# Fitting a minibinder to a helix-turn-helix protein

How can a small helical protein cover a surface where hydrophobic side chains, exposed backbone and charges of both signs lie side by side? That is the problem posed by this site on a helix-turn-helix domain-containing protein from Burkholderiaceae.

Target sequence: MVQEKPFAYVLRRLRETKGRWPDASAGSGVPVSTVRKIAQGQIANPRNDTVEALADYFHRLDEFTASNGRREEQVAA

Starting minibinder, 89 residues: SKMEAYGAMHLGMANVLKKAEKGKFKEGERMFRNGFKSVVQRLNIKESEVKNLFSQILKKVPEKYKKKVAKFFKDLEKVYKELKAAAAQ

In silico complex, binder last:
Amino acid sequence: MVQEKPFAYVLRRLRETKGRWPDASAGSGVPVSTVRKIAQGQIANPRNDTVEALADYFHRLDEFTASNGRREEQVAA
Amino acid sequence: SKMEAYGAMHLGMANVLKKAEKGKFKEGERMFRNGFKSVVQRLNIKESEVKNLFSQILKKVPEKYKKKVAKFFKDLEKVYKELKAAAAQ
């Protein structure tokens, strides 16, 4: 099975987080105008460093949430 | 969710510090402030939760930048109060 390509991954995650693009901008270091344009399909070939920064942001965000989510579930039980 | 927003702010500070190493601390502050304002306006975050978040992030800030970041966070607490006051009117 072919793994999701980095740009496709970033597009999916940005579209899932509409309304939180300032968060992604702050967390990735990518200007919010660039984040918005990518999510809206206005940049067909974004720079590799831009795609990497956003992908890294989403991966690290998931790590943070999974780690803290497990603690919350254990405490709530 | 609040947890995702807190994660975004932790990661945001990492990028402020990266920009600071390149002499771009003010640019990093601007981007962090924009993300912070979005979080506060989008979610119902209590002042105590903001203070706790900033305390947790500050623990991870290298000593070299702690004073500068602490001062910046004090400015953001004022921004938080301004946003809440505006929402109450």
């Amino acid at each position: 099975m072919v793994q999701e390509k980095p740009f496709a991954y970033v597009l999916r995650r940005l579209r899932e987080t509409k309304g939180r693009w300032p968060d992604a901008s702050a967390g990735s270091g990518v200007p919010v105008s660039t984040v918005r344009k990518i999510a809206q399909g206005q940049i067909a070939n974004p720079r590799n460093d831009t795609v990497e920064a956003l992908a890294d942001y989403f991966h690290r965000l998931d790590e943070f949430t999974a780690s803290n989510g497990r603690r919350e579930e254990q405490v709530a039980a | 969710s609040k947890m995702e927003a807190y994660g975004a702010m932790h990661l945001g500070m990492a990028n402020v510090l990266k920009k600071a190493e390149k002499g771009k601390f003010k640019e990093g502050e601007r981007m962090f402030r924009n993300g912070f304002k979005s979080v506060v306006q989008r979610l119902n975050i209590k002042e105590s939760e903001v203070k706790n978040l900033f305390s947790q992030i500050l623990k991870k800030v290298p000593e070299k930048y702690k004073k500068k970041v602490a001062k910046f966070f004090k400015d953001l607490e004022k921004v938080y109060k301004e946003l809440k006051a505006a929402a109450a009117q």

The binder's first helix lies along a target helix bearing Tyr57, Arg60, Leu61 and Phe64. Its second helix meets the target's stretch from Arg20 to Val30, and both helices approach the oppositely charged target residues Arg20 and Asp23.

All structures and binding effects here come from computation, not measurement. Each variant is made from, and compared with, the working design, meaning the best one so far.

## 1. E4R

Problem. Binder Glu4, in helix 1, forms a salt bridge with target Arg20. What does reversing its charge do?

Solution. The variant ranks lower and is set aside. Arg4 rests against target Arg20 and Asp23, and the binder sits differently. In this design, the salt bridge may help hold the original placement.

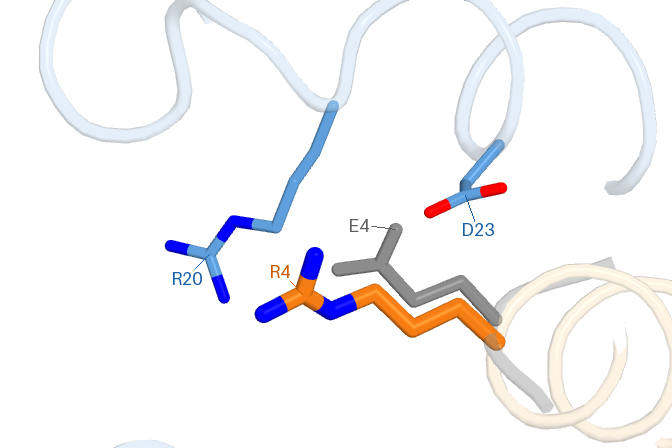
E4R beside target Arg20 and Asp23, with the old side chain gray, the new one orange and target residues blue. In every panel, a dashed line is a polar contact in that particular model; the text follows the consensus of the predictions, so the two can differ.

## 2. A8D/F32I

Problem. Binder Ala8, in helix 1, nestles against target Asp23 and Tyr57, while Phe32, in helix 2, grazes target Ala26. How do aspartate and isoleucine fare in their places?

Solution. The predicted effect is strongly negative, with no reliable placement of the binder. A carboxylate beside target Asp23 is a plausible cause, though F32I may contribute.

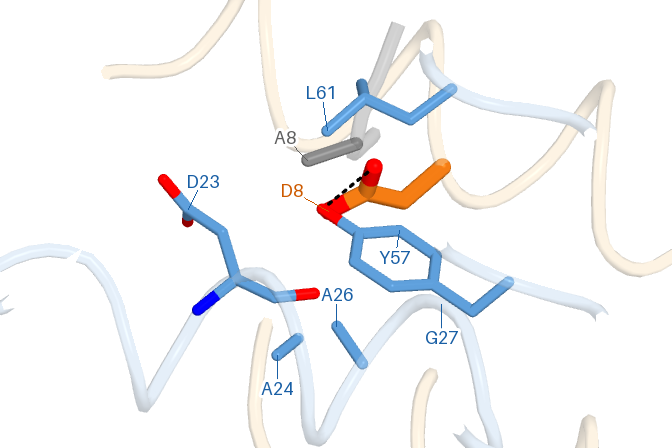
A8D with target residues including Asp23, Tyr57 and Leu61.

## 3. E4W

Problem. Can a large aromatic side chain stand in for binder Glu4 and its salt bridge to target Arg20?

Solution. The modelled interaction gets weaker. Trp4 only brushes target Arg20, Asp23, Leu61 and Thr65, and binder Tyr6 loses contact with target Phe64. The ring apparently gains too little packing to offset the losses.

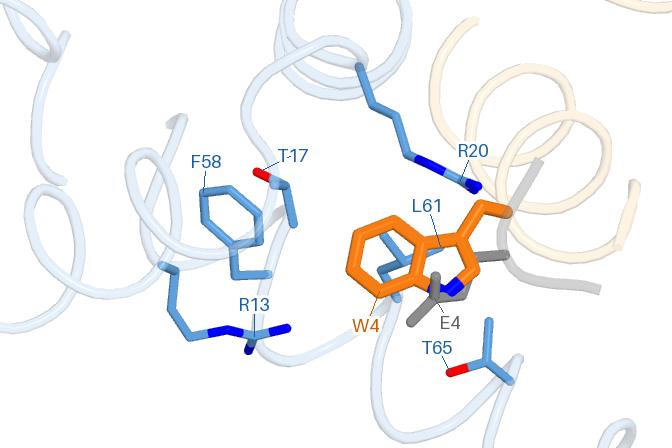
E4W with target residues including Arg20, Leu61 and Thr65.

## 4. A5V/M31Y

Problem. Binder Ala5, in helix 1, lightly touches target Asp23, and Met31, in helix 2, lies on the target loop at Gly29 and Val30. What follows from enlarging both?

Solution. The calculation disfavors the pair. Val5 has no lasting target contact. Tyr31 keeps the loop contacts and adds target Pro31, but binder Tyr6 leaves target Phe64, and binder Asn15 leaves target Gly27 and Ser28. Extra bulk at either position may displace helix 1.

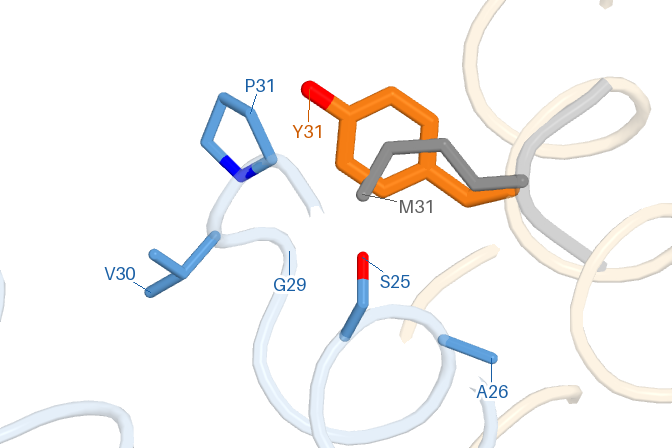
M31Y with the target loop residues Gly29, Val30 and Pro31.

## 5. R42L

Problem. Binder Arg42, in helix 2, lies against target Arg20 and forms a salt bridge with target Asp23. What happens with leucine?

Solution. The mutation is predicted to diminish binding. Leu42 still contacts target Arg20, but the salt bridge is gone, and binder Ala8 loses target Tyr57. Packing alone seems a poor substitute for the charge pair.

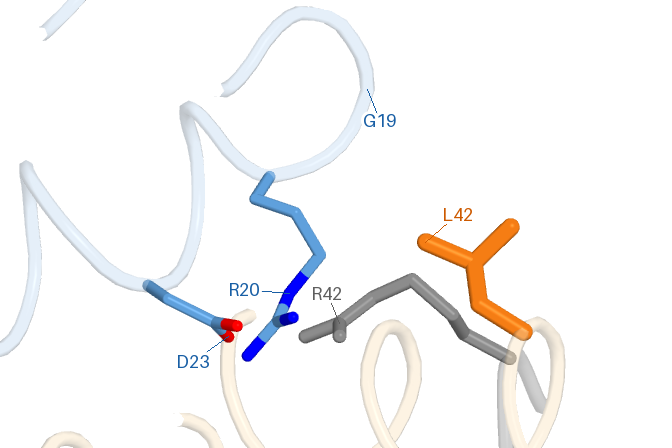
R42L beside target Gly19, Arg20 and Asp23.

## 6. G7D

Problem. Binder Gly7, in helix 1, just reaches target Leu61 and Phe64. How does aspartate do here?

Solution. It ranks far lower, and no dependable complex emerges. Glycine probably lets the helices approach closely, whereas aspartate pushes bulk and charge against a hydrophobic patch.

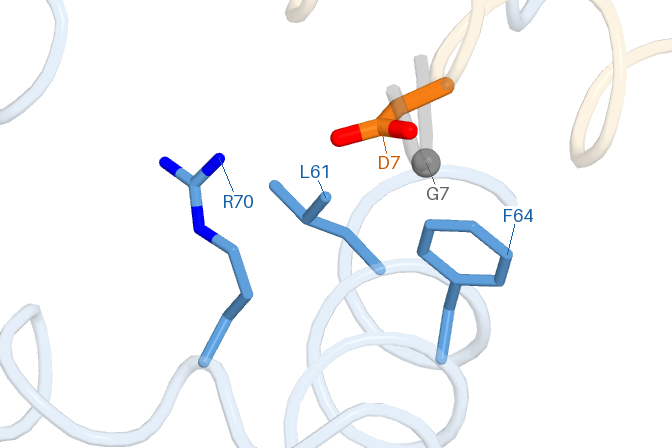
G7D near target Leu61, Phe64 and Arg70.

## 7. S38D

Problem. Binder Ser38, in helix 2, sits against target Pro22. What does an acidic side chain change?

Solution. The modelled interaction gets much weaker. Asp38 still meets target Pro22 but lies close to target Asp23, suggesting charge repulsion. Helix 1 suffers too: binder Tyr6 loses target Phe64, and binder Asn15 loses target Gly27 and Ser28.

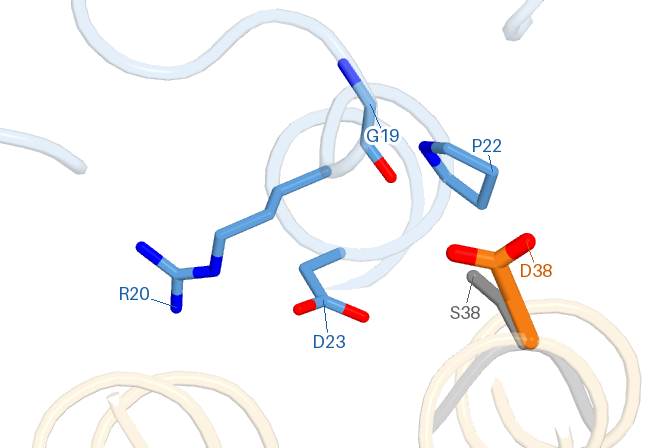
S38D beside target Arg20, Pro22 and Asp23.

## 8. E4R/V39P

Problem. Binder Glu4 pairs with target Arg20, and Val39, in helix 2, skims target Asp23. What if they become arginine and proline?

Solution. The predicted effect is negative. Arg4 sits near the like charge of target Arg20, and Pro39 grazes target Ala26. The binder shifts, its Asn34 gaining target Pro31 while its Met3 leaves target Phe64, Thr65 and Asn68. Repulsion and proline's tendency to distort helices could both matter.

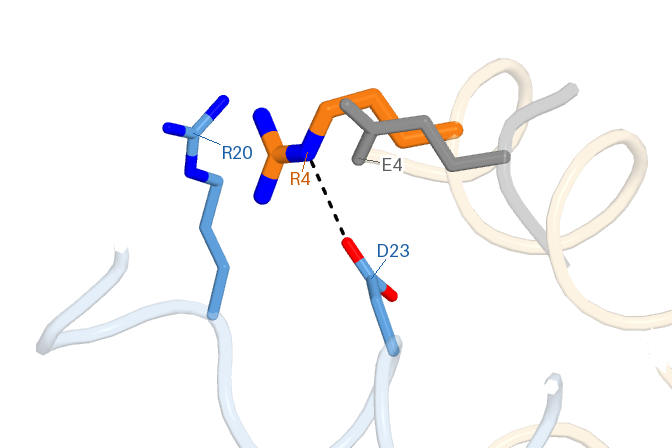
E4R, from the E4R/V39P variant, with target Arg20 and Asp23.

## 9. A8L

Problem. Binder Ala8 contacts target Asp23 and Tyr57. How does the larger, nonpolar leucine compare?

Solution. Leucine is strongly disfavored by the calculation, which cannot place the binder with confidence. Together with A8D/F32I, this suggests room for little more than a methyl group.

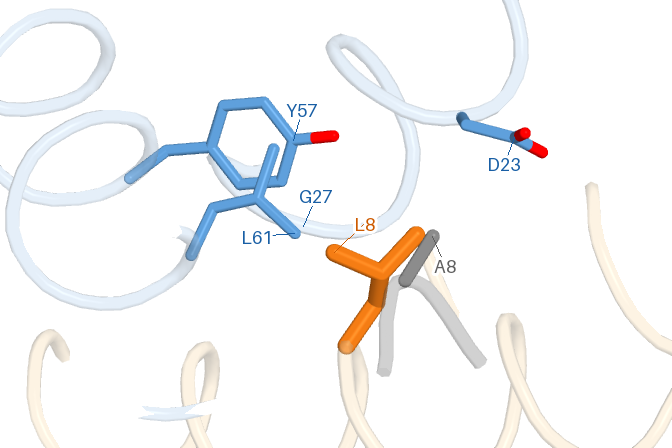
A8L among target Asp23, Gly27, Tyr57 and Leu61.

## 10. E4D/N15D

Problem. Binder Glu4 pairs with target Arg20. Asn15, further along helix 1, hydrogen-bonds to the backbone of target Gly27 and touches target Ser28 and Gly29. What if both become aspartate?

Solution. Predicted binding falls sharply, leaving the binder's position uncertain. Asp4 has a shorter reach, and the Asp15 side chain cannot donate a hydrogen bond to a backbone carbonyl. Either could be responsible.

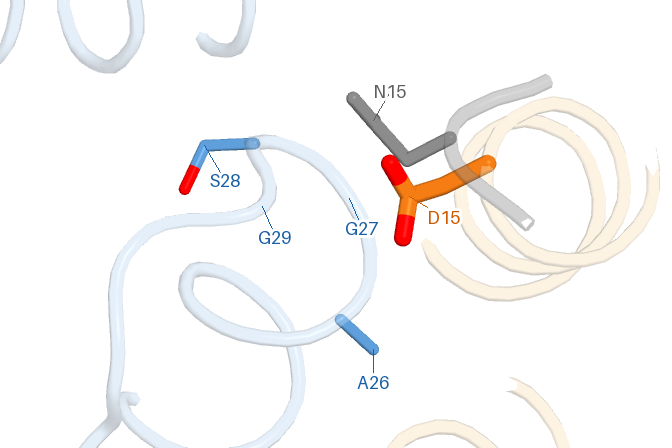
N15D beside target Ala26, Gly27, Ser28 and Gly29.

## 11. Y6H

Problem. Binder Tyr6, in helix 1, leans on target Phe64. What does histidine's smaller ring do?

Solution. The variant ranks higher and becomes the working design. His6 keeps the contact with target Phe64, although binder Asn15 loses its hydrogen bond to target Gly27 and its contact with target Ser28. The contacts do not explain the gain.

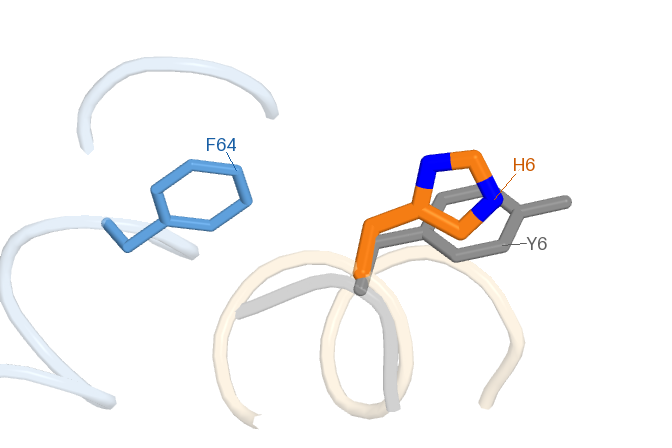
Y6H beside target Phe64.

## 12. E4R

Problem. With His6 in place, binder Glu4 still forms its salt bridge with target Arg20. How does charge reversal fare in this setting?

Solution. It is predicted to diminish binding greatly, and no trustworthy arrangement is found. This design, like the starting one, appears to depend on the salt bridge, so Glu4 stays.

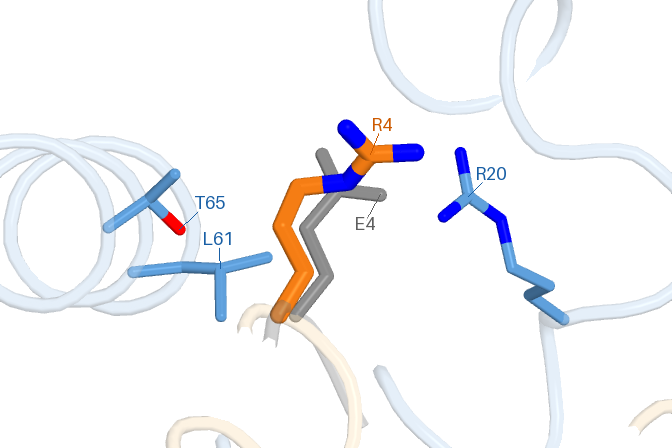
E4R with target Arg20, Leu61 and Thr65.

## 13. G7L/N15T

Problem. Binder Gly7 lightly touches target Leu61 and Phe64, and binder Asn15 now hydrogen-bonds to the backbone of target Ala26. What do leucine and threonine bring?

Solution. The pair ranks far lower, with no reliable docking. Crowding at position 7 would account for both this result and G7D, but threonine may also fall short of the target backbone.

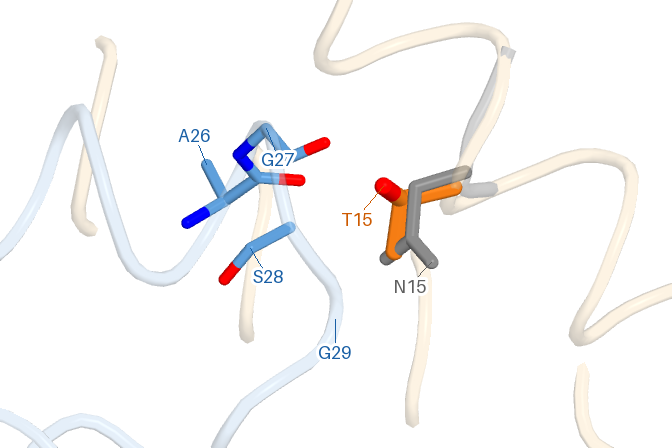
N15T with target Ala26, Gly27, Ser28 and Gly29.

## 14. A14E/V39I

Problem. Binder Ala14, in helix 1, has no lasting target contact, and binder Val39 only skims target Asp23. What comes of glutamate and isoleucine at these positions?

Solution. The modelled interaction gets stronger, and both mutations join Y6H in the working design. Glu14 forms a salt bridge with target Arg60, while Ile39 settles against target Asp23. Each longer side chain seems to close a gap, but their contributions cannot be separated.

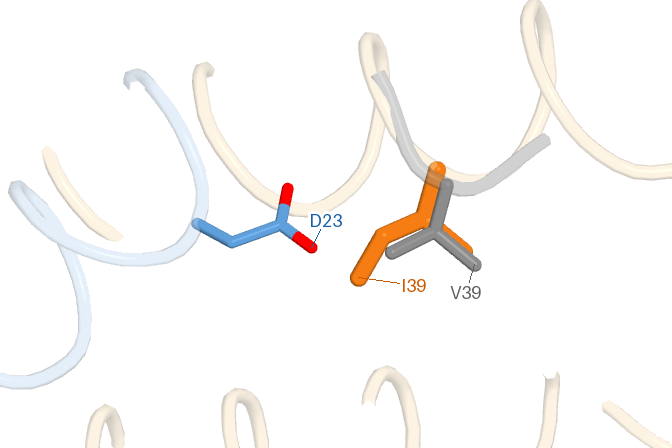
V39I beside target Asp23.

## 15. R42V

Problem. Binder Arg42 pairs with target Asp23 but also lies against the like-charged target Arg20. How does a neutral valine change the balance?

Solution. The predicted effect is strongly negative. Val42 keeps contact with target Arg20 but loses the salt bridge, and binder Met3 loses target Gly69. As with R42L, the attraction to Asp23 seems to outweigh any repulsion from Arg20.

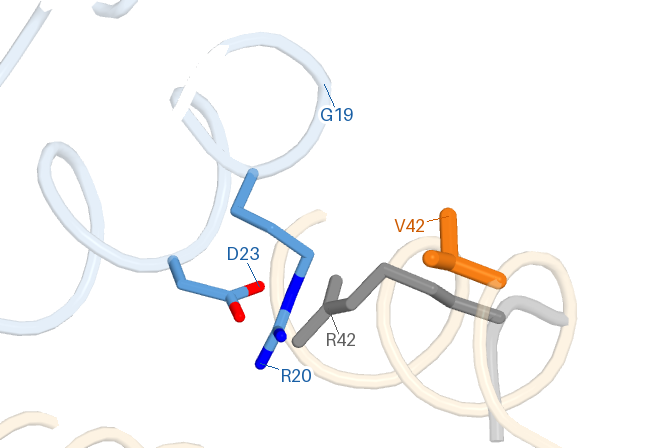
R42V near target Gly19, Arg20 and Asp23.

## 16. E14Q/G35N

Problem. Binder Glu14 pairs with target Arg60, and Gly35, in helix 2, grazes target Pro22, Asp23 and Ala26. What happens with an amide side chain at each?

Solution. The calculation strongly disfavors this variant. Gln14 hydrogen-bonds to target Arg60, while Asn35 hydrogen-bonds to target Asp23 and touches target Ala26. Binder Ala8 and Met31 lose target Tyr57 and Val30, respectively. The lost charge pair, crowding at position 35, or both may outweigh the new hydrogen bonds.

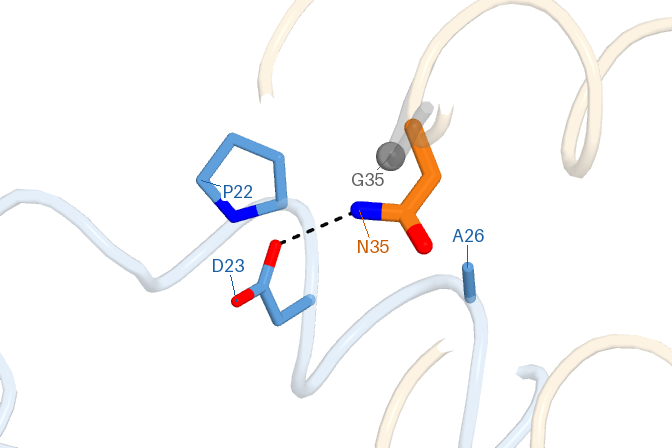
G35N with target Pro22, Asp23 and Ala26.

## 17. E4R/G35A

Problem. Binder Glu4 lies against target Arg20 in a salt bridge, and binder Gly35 makes only glancing contact with target Pro22, Asp23 and Ala26. How do arginine and alanine fare together?

Solution. They are predicted to boost binding, and both are kept. Ala35 rests on target Pro22, while Arg4 only brushes target Leu61 and Thr65. Binder Asn15 gains a hydrogen bond to the backbone of target Ala26, a bond also seen earlier, and binder Met31 now touches that residue too. Binder Ala8 loses target Tyr57.

Alanine may fill a small gap and steady helix 2, but no variant tests it alone. Arg4, disfavored before, may be tolerated because the changes at positions 14, 35 and 39 reduce reliance on the old salt bridge.

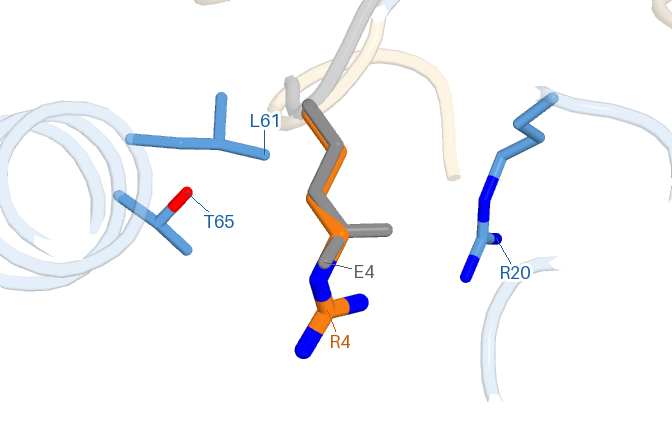
E4R, from the E4R/G35A variant, with target Arg20, Leu61 and Thr65.

## What this target wants from a binder

The best design overall carries E4R/Y6H/A14E/G35A/V39I. It ranks far above the start, and its interface is predicted with confidence.

Final sequence: SKMRAHGAMHLGMENVLKKAEKGKFKEGERMFRNAFKSIVQRLNIKESEVKNLFSQILKKVPEKYKKKVAKFFKDLEKVYKELKAAAAQ

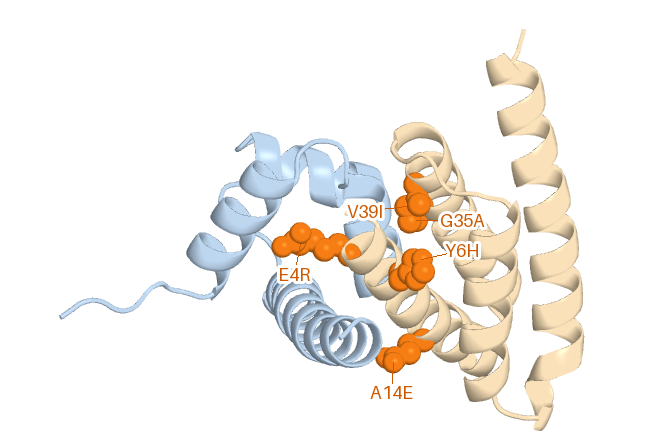
The whole final complex, with the target pale blue, the binder pale orange and side chains that differ from the start as orange spheres.

On binder helix 1, the predictions favor small residues where the helix approaches the target closely: glycine at 7 and alanine at 8. Around them, binder Met3 lies along target Thr65, Asn68, Gly69 and Glu72, His10 meets target Phe64, and Leu11 covers target Tyr57, Arg60 and Leu61, though none of these three is varied. Histidine is preferred to tyrosine at 6, also against target Phe64. The favored design has glutamate at 14 for target Arg60 and asparagine at 15 for the target backbone, both tested only in paired mutations.

On helix 2, the predictions favor arginine at 42, paired with target Asp23. The best combination also has methionine at 31 on the target loop, compact Ala35 and Ser38 against target Pro22, and isoleucine at 39 beside target Asp23.

The calculations argue against acidic side chains near target Asp23, added bulk at binder positions 7 and 8, and nonpolar replacements for binder Arg42. Position 4 depends on context: glutamate is favored whenever it alone is changed, and arginine ranks higher only together with Ala35 in a design that already carries His6, Glu14 and Ile39.